# Editing an antibody Fv against a cysteine methyltransferase

Target, a cysteine methyltransferase from the Terrabacteria group (possibly one domain of it): MAEIIDRIRDIPVGSVQTYGDIDPAAPRLVGRVLATTHEGLPWHRVIRANGTIPKGQRQRELLLEEGVPMRGDRVDLDRARA

Starting Fv, numbered sequentially along each chain, its residues marked HC (heavy) or LC (light) to distinguish them from the target's: VH: EVQLVESGGGLIQPGGSLRLSCAASGFTLSNNALSWVRQAPGKGLEWVSVIINPSIINYADSVKGRFTISRDNSKNTLYLQMSSLRAEDTAVYYCARLMLWSFDYWGQGTMVTVSS VL: DIQMTQSPFTLSASVGDRVTITCRASQSVSDRLNWYQQKPGKAPKLLIYAASTLQSGVPSRFSGSESGTDFTLTISSLQPEDFATYYCQQRYSRVFTFGQGTKVEIK

Co-folded model of the target and the binder:
């Protein structure tokens, strides 16, 4: 739990990680941590393995503001992955 | 714990130059967006500048061309280089961290007085 | 630029009062509206972000709401430590704009 939170905090502005990047053994636990944590984490920097954005337009706008490379509706993981 | 500590304020004549520093601790400055916000005595808050990453920098119109925001990642320090200073630049200058469109941590401020 | 108009500029209240401060944006800012508290000689402190989400460590007597371009900060039962100046701030455009501030004073 705390280790997952620390990994999310450390994702650089302008970069992303997938749920599996954060916890390869339990990527669904990462989703639960994000859903249950009330701290101001950079949750927008966590995306799906195929580059899709789980939280829709709000997440997309935050990523675009940080200059995260995009490929259509998806994050360009080759360029954006921390 | 997250801390931001501003320094470099002082009394300067109009047309002069001054460099403000903001030392960050408790987080990696280069992983975060940082901003300068100022407050003239007895007045409200006014945004000055933001650095999101080295290629995304914005300024308020009132300071554009005169102020430059920068950072030194090896010193975990944000800077504001001010030039062509005017009386209306007199203010307390805060540095602040930008997260999720808001300023979640602020320094204590450093006072800049521009007066003959 | 988006103009942010706060009202009132000054508010006199007693401990235990319900306090309401409003902030009107000149155009839509979505929910990119934040509230800050500032005490004399101190830096601002984030209270509410995304119009209605409490920052960690902020007492539950503080709340935020939105209706179109009107945003409201409410203190349900004013405490002695709540006498301060409150600012709204938008981040819809690439610039940040603060309201003029609302000073909450002891009656």
């Amino acid at each position: 739990m705390a280790e997952i939170i620390d990994r999310i905090r450390d994702i650089p502005v302008g970069s992303v990680q997938t749920y599996g990047d954060i916890d390869p053994a339990a990527p669904r636990l990462v989703g639960r941590v994000l859903a249950t944590t009330h701290e101001g984490l950079p949750w927008h920097r966590v995306i799906r393995a195929n580059g899709t954005i789980p939280k829709g337009q709000r997440q997309r706008e935050l990523l675009l503001e940080e200059g995260v490379p995009m490929r259509g509706d998806r994050v360009d993981l080759d360029r954006a992955r921390a | 714990e997250v801390q931001l500590v501003e320094s470099g304020g002082g009394l300067i004549q109009p047309g002069g130059s001054l460099r403000l520093s903001c030392a960050a601790s408790g987080f990696t400055l280069s992983n975060n967006a940082l901003s300068w916000v100022r407050q003239a005595p007895g007045k409200g808050l006014e945004w000055v500048s933001v650095i999101i990453n080295p290629s995304i920098i914005n300024y308020a119109d009132s300071v554009k061309g005169r102020f430059t925001i920068s950072r030194d990642n090896s010193k975990n320090t944000l800077y504001l280089q001010m030039s062509s200073l005017r009386a209306e630049d007199t203010a307390v200058y805060y540095c602040a961290r930008l997260m999720l469109w808001s300023f979640d941590y602020w320094g204590q401020g450093t006072m800049v007085t521009v007066s003959s | 630029d988006i103009q942010m108009t706060q009202s009132p500029f000054t508010l006199s209240a007693s401990v235990g009062d319900r306090v309401t401060i409003t902030c009107r944006a000149s155009q839509s800012v979505s929910d990119r509206l934040n509230w800050y508290q500032q005490k004399p000689g101190k830096a601002p402190k984030l209270l509410i972000y995304a119009a209605s989400t409490l920052q960690s460590g902020v007492p539950s007597r503080f709340s935020g709401s939105e209706s179109g371009t009107d945003f409201t900060l409410t203190i349900s039962s004013l405490q002695p430590e709540d006498f301060a100046t409150y600012y709204c701030q938008q981040r819809y455009s690439r610039v940040f704009t603060f309201g003029q501030g609302t000073k909450v004073e002891i009656k």

All structures and changes in binding described here were predicted by computation, not measured.

## Mutant 1

HC W101M + LC R32K had a positive predicted effect, replacing the starting design as the current lead. In CDR-H3, HC Trp101 had lain against target Arg58, Glu61, Leu62 and Glu65; methionine packed only on Glu65. LC Lys32 preserved the salt bridges to Glu61 and Glu65. LC Arg94 gained hydrogen bonds to the Leu64 and Glu65 backbone, perhaps outweighing the lost packing.

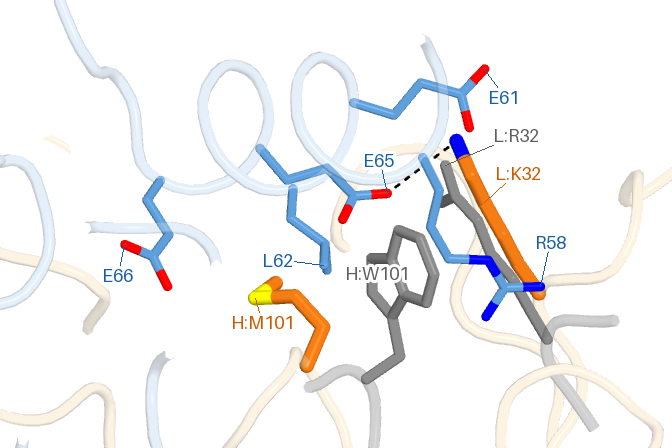
HC W101M + LC R32K near target Arg58, Glu61, Leu62, Glu65 and Glu66, with old side chains gray, new ones orange and target residues blue. In every panel, a dashed line is a polar contact in that particular model; some don't hold up in repeat predictions, and the text doesn't count them.

## Mutant 2

LC Y92K + LC S93N also gave a positive predicted effect and became the current lead. Neither CDR-L3 position touched the target steadily before or after, so contacts did not explain the gain.

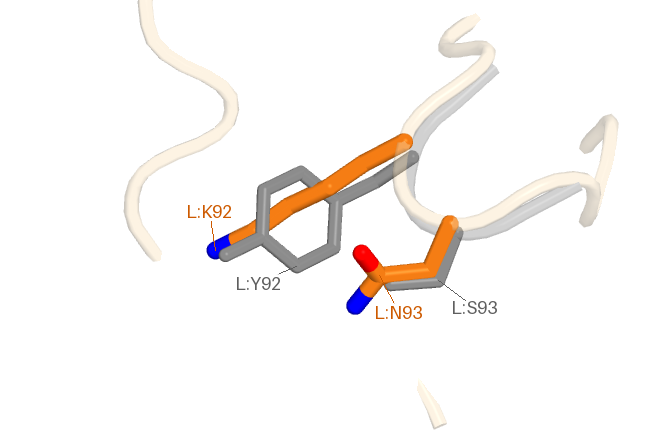
LC Y92K + LC S93N, with no target residue close enough to draw.

## Mutant 3

For HC M99D + LC S30G + LC R91Y, the predicted effect was strongly negative. HC Asp99 lost methionine's packing on target Pro42, a nonpolar ring ill suited to a carboxylate. LC Tyr91 gave up arginine's salt bridge to Glu65, and LC Lys32 lost Glu61. LC position 30 made no steady contact either way.

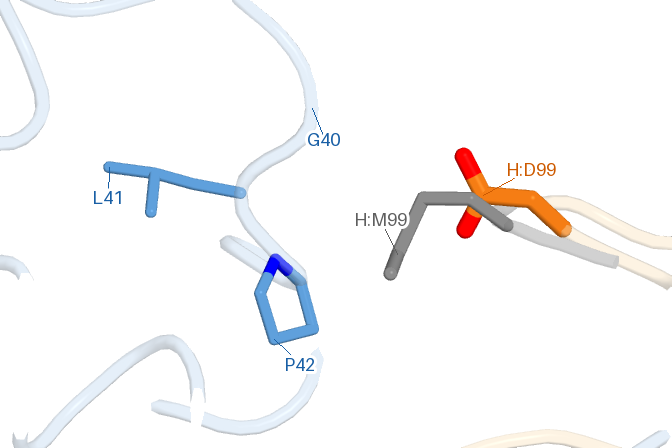
HC M99D beside target Gly40, Leu41 and Pro42.

## Mutant 4

LC R91Y + LC R94H was negative in predicted effect. LC His94 hydrogen-bonded to target Glu65 but lost the Leu64 backbone, while LC Tyr91 only grazed Glu65. The bridge from LC Lys32 to Glu61 disappeared, and LC Asp31 sat near that like charge. Removing arginines beside an acidic helix was probably costly.

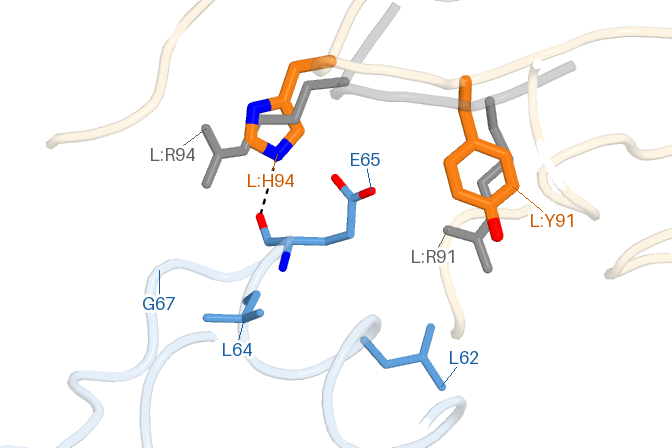
LC R91Y + LC R94H near target Leu62, Leu64, Glu65 and Gly67.

## Mutant 5

HC N32Y + HC L100F + LC T53D produced a positive predicted effect and became the current lead. HC Leu100 had packed on target Trp43 and His44; the larger, aromatic phenylalanine also reached Pro42 and Leu62. In CDR-L2, LC Asp53 formed a salt bridge to Arg58 where threonine had made no steady contact. HC Tyr32 only brushed Arg9 and Val13, and HC Met101 gained packing on Glu66. No single edit could be credited.

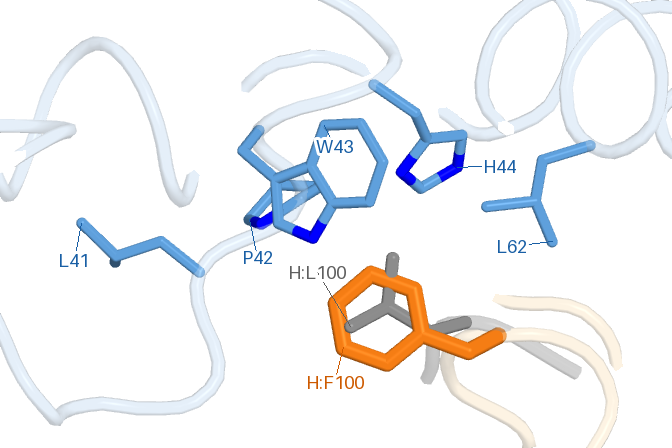
HC L100F among target Leu41, Pro42, Trp43, His44 and Leu62.

## Mutant 6

The predicted effect of HC I52P + LC D53F was strongly negative. Proline in CDR-H2 lost isoleucine's packing on target Glu66, and uncharged LC Phe53 could not keep the Arg58 salt bridge. HC Asn31 also slipped from Pro12 and Val13 toward Arg9 and Asp10.

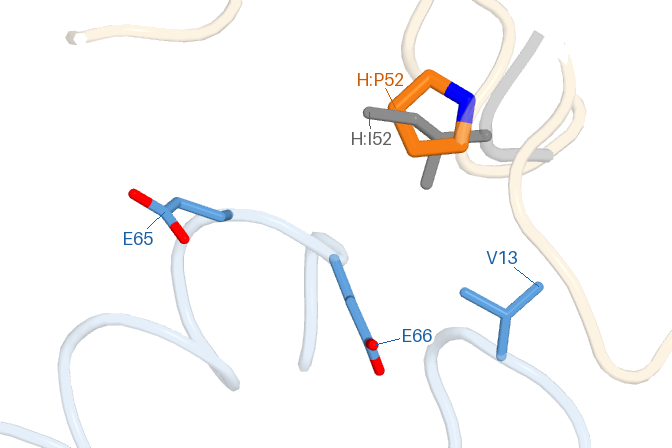
HC I52P near target Val13, Glu65 and Glu66.

## Mutant 7

HC S30N + HC M99Y + HC F100L had a large negative predicted effect. HC Tyr99 traded target Pro42 for Gly40 and Leu41, including a hydrogen bond to the Leu41 backbone. HC Leu100 retained only His44 and Leu62, and HC position 30 stayed peripheral. The new contacts apparently could not replace the packing on Pro42 and Trp43.

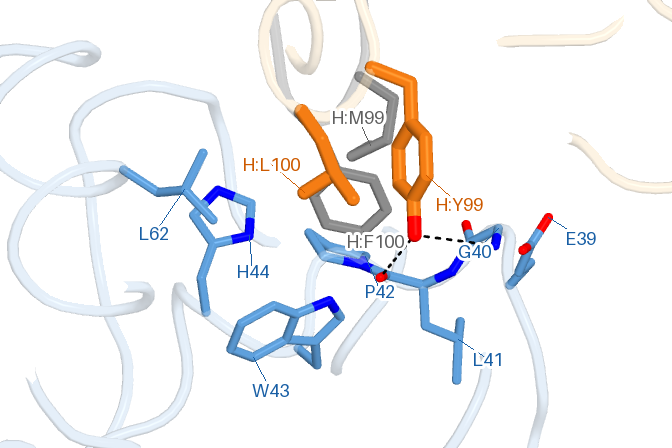
HC M99Y + HC F100L beside target residues Glu39 to His44 and Leu62.

## Mutant 8

With HC Y32K + HC F100L + LC R94W, the predicted effect was again strongly negative. HC Lys32 hydrogen-bonded to the target Arg9 backbone but brought positive charge close to Arg45, a likely repulsion. HC Leu100 lost Pro42 and Leu62, and LC Trp94 lost the bond to the Leu64 backbone.

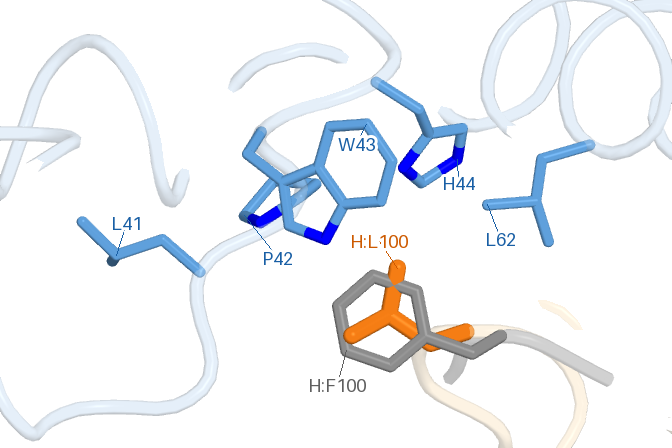
HC F100L facing target Leu41, Pro42, Trp43, His44 and Leu62.

## Mutant 9

HC F100P + LC S56L was strongly negative in predicted effect. The complex could not be modelled reliably, leaving the new contacts unknown. LC Ser56 had only skimmed target His38, so replacing the extensively packed HC Phe100 with a small, backbone-constraining proline seemed the likelier cause.

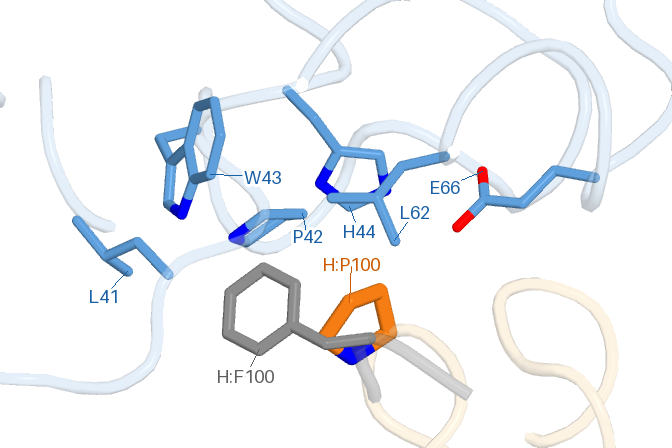
HC F100P laid onto the earlier design's pose, near target Leu41 to His44, Leu62 and Glu66.

## Mutant 10

HC N31V + HC I52Y + HC M101N gave a large negative predicted effect. In CDR-H1, HC Val31 kept the backbone pairing with target Val13 but lost Pro12 and Arg45. Bulky HC Tyr52 left Glu66 for Pro12 and Ala82, and the short, polar HC Asn101 made no steady contact. The binder shifted, breaking the salt bridges from LC Lys32 to Glu65 and LC Asp53 to Arg58.

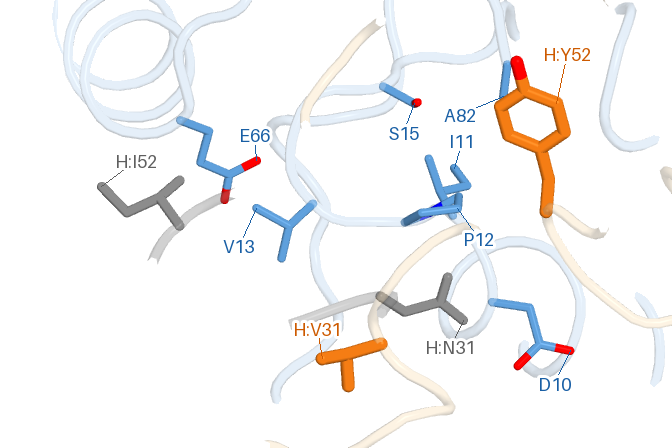
HC N31V + HC I52Y near target Asp10 to Val13, Ser15, Glu66 and Ala82.

## Mutant 11

The predicted effect of HC S30F + HC M99A was negative. HC Phe30 packed on target Pro12, which serine had only brushed, but HC Ala99 no longer reached Pro42. The added packing at the edge seemingly did not compensate for the shortened CDR-H3 side chain.

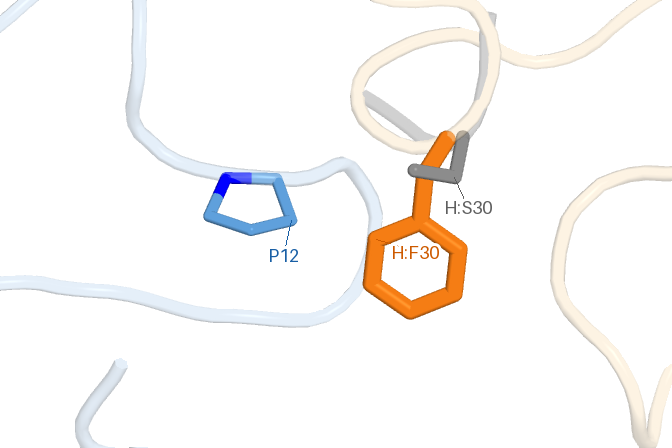
HC S30F beside target Pro12.

## Mutant 12

HC Y32L + HC I52V had a strongly negative predicted effect. HC Val52 still packed on target Glu66, and HC Leu32 still grazed Val13, though no longer Arg9. However, HC Asn31 lost its hydrogen bond with Arg45, and HC Met101 lost Glu66. The larger original side chains may have supported those neighbors.

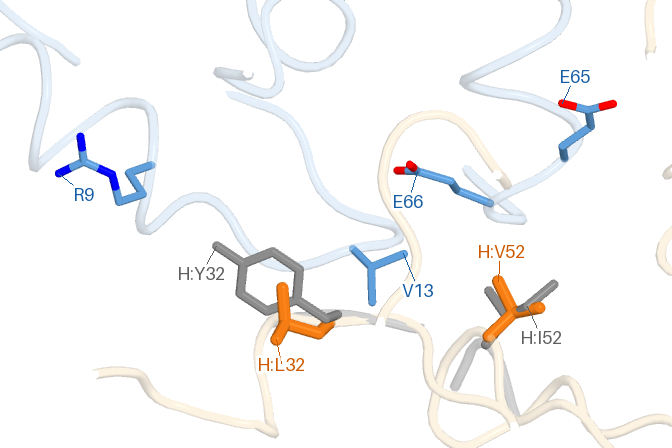
HC Y32L + HC I52V near target Arg9, Val13, Glu65 and Glu66.

## Mutant 13

For HC N53Y + HC M99Y, the predicted effect was strongly negative. HC Asn53 had lightly touched target Glu66, and HC Met99 had rested on Pro42. With the tyrosines, no dependable binding arrangement emerged, so contacts offered no explanation.

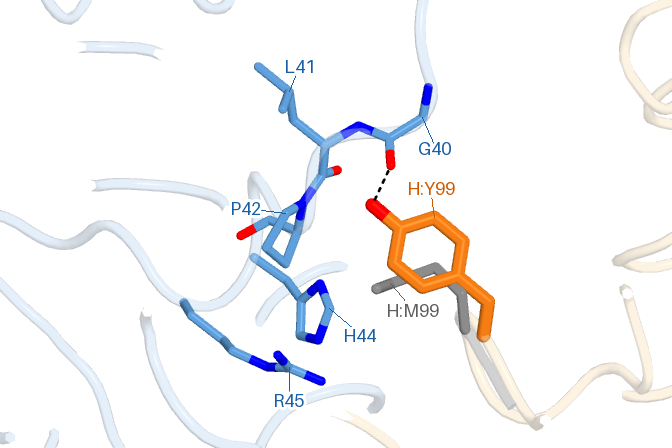
HC M99Y near target Gly40, Leu41, Pro42, His44 and Arg45.

## Mutant 14

HC M99D + LC R91Y + LC R94Q carried a large negative predicted effect. LC Gln94 reproduced arginine's contacts with target Leu64 and Glu65, although without its charge. As in mutant 3, HC Asp99 lost Pro42 and LC Tyr91 lost the Glu65 salt bridge, pointing to these shared edits as likely liabilities.

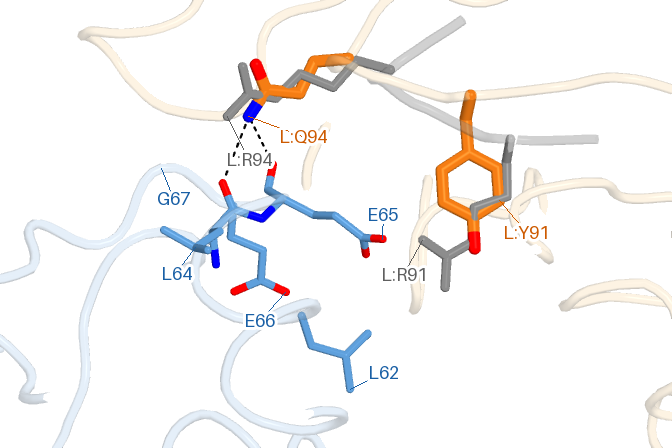
LC R91Y + LC R94Q near target Leu62 and Leu64 to Gly67.

## Mutant 15

HC F100K + LC R91Y + LC R94H proved strongly negative in predicted effect. HC Lys100 still packed on target Trp43, His44 and Leu62, but exchanged Pro42 for a hydrogen bond to the Leu41 backbone, placing a charge in a largely nonpolar patch. LC Tyr91 packed on Glu65 without a salt bridge, LC His94 kept only the Glu65 backbone bond, and the binder moved.

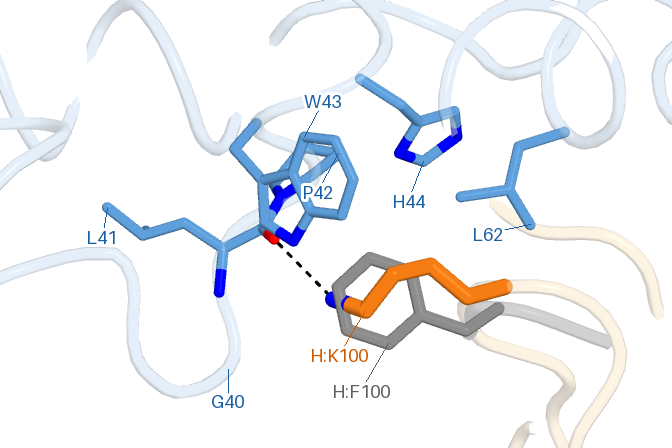
HC F100K among target Gly40 to His44 and Leu62.

## Mutant 16

The predicted effect of HC N31D + HC M101Q was strongly negative. HC Asn31 had engaged target Pro12, Val13 and Arg45, while HC Met101 had packed on Glu65 and Glu66. The replacements were similar in size but more polar; the modelled complex was too uncertain to show what they did.

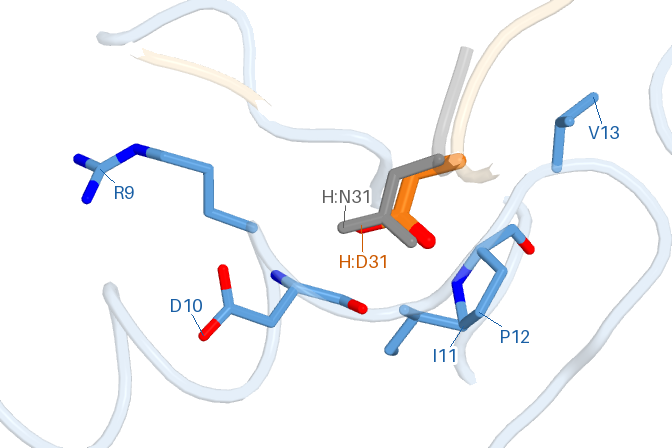
HC N31D laid onto the earlier design's pose, beside target Arg9 to Val13.

## Mutant 17

HC Y32N + HC M99Y + HC F100P had a large negative predicted effect. HC Tyr99 kept target Pro42 and added Gly40, but HC Pro100 packed only on His44, and HC Met101 lost Glu65 and Glu66, suggesting a disturbed CDR-H3. HC Asn32 merely brushed Val13, and, as in mutant 12, HC Asn31 lost Arg45.

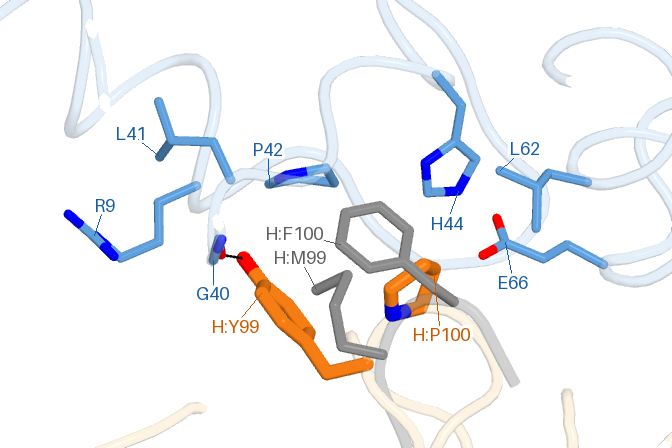
HC M99Y + HC F100P near target Arg9, Gly40 to Pro42, His44, Leu62 and Glu66.

## Mutant 18

With LC R91K + LC R94Y, the predicted effect was negative. LC Lys91 packed on target Glu65 but formed no salt bridge, so positive charge alone appeared insufficient without arginine's longer, forked side chain. LC Tyr94 lost the Leu64 backbone bond, and LC Asp31 came near the like-charged Glu61.

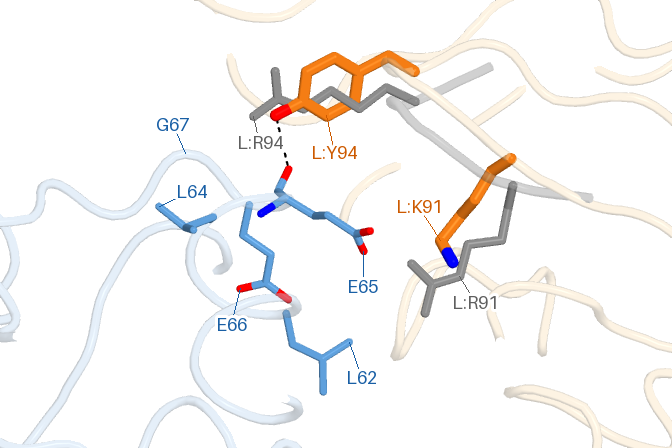
LC R91K + LC R94Y near target Leu62 and Leu64 to Gly67.

## What the predictions favor

Mutant 5 was the best design overall, with a confidently modelled interface and far better predicted binding than the start. It carried HC N32Y + HC L100F + HC W101M and LC R32K + LC T53D + LC Y92K + LC S93N.

Final sequence: VH: EVQLVESGGGLIQPGGSLRLSCAASGFTLSNYALSWVRQAPGKGLEWVSVIINPSIINYADSVKGRFTISRDNSKNTLYLQMSSLRAEDTAVYYCARLMFMSFDYWGQGTMVTVSS VL: DIQMTQSPFTLSASVGDRVTITCRASQSVSDKLNWYQQKPGKAPKLLIYAASDLQSGVPSRFSGSESGTDFTLTISSLQPEDFATYYCQQRKNRVFTFGQGTKVEIK

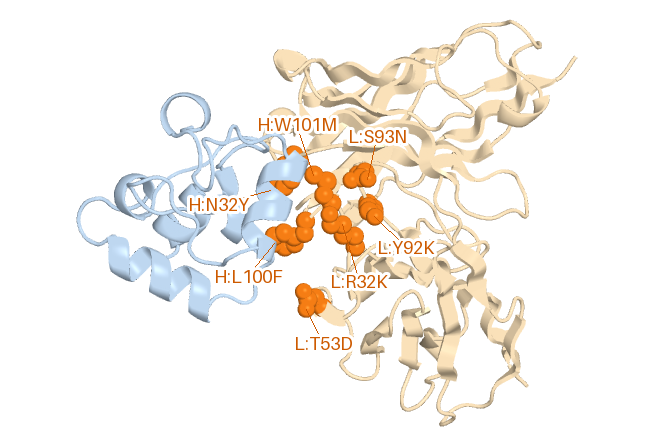
The final complex, with the target pale blue, the binder pale orange and side chains that differ from the start as orange spheres.

Edits always came in groups, so each positional preference is an inference. The predictions favor nonpolar packing from CDR-H3: HC Phe100 against target Pro42, Trp43, His44 and Leu62, flanked by HC Met99 on Pro42 and HC Met101 on Glu65 and Glu66. They also favor HC Ile52 against Glu66, and neutral HC Asn31, perhaps supported by HC Tyr32, against Pro12, Val13 and Arg45.

From the light chain, they favor complementary charges: LC Lys32 and LC Arg91 for target Glu65, and LC Asp31 and LC Asp53 for Arg58. LC Arg94 adds hydrogen bonds to the Leu64 and Glu65 backbone.

They argue against smaller or charged residues at HC 99 and 100, tyrosine at HC 99, proline at HC 52 or 100, positive charge near target Arg45, and replacing LC Arg91, even with lysine.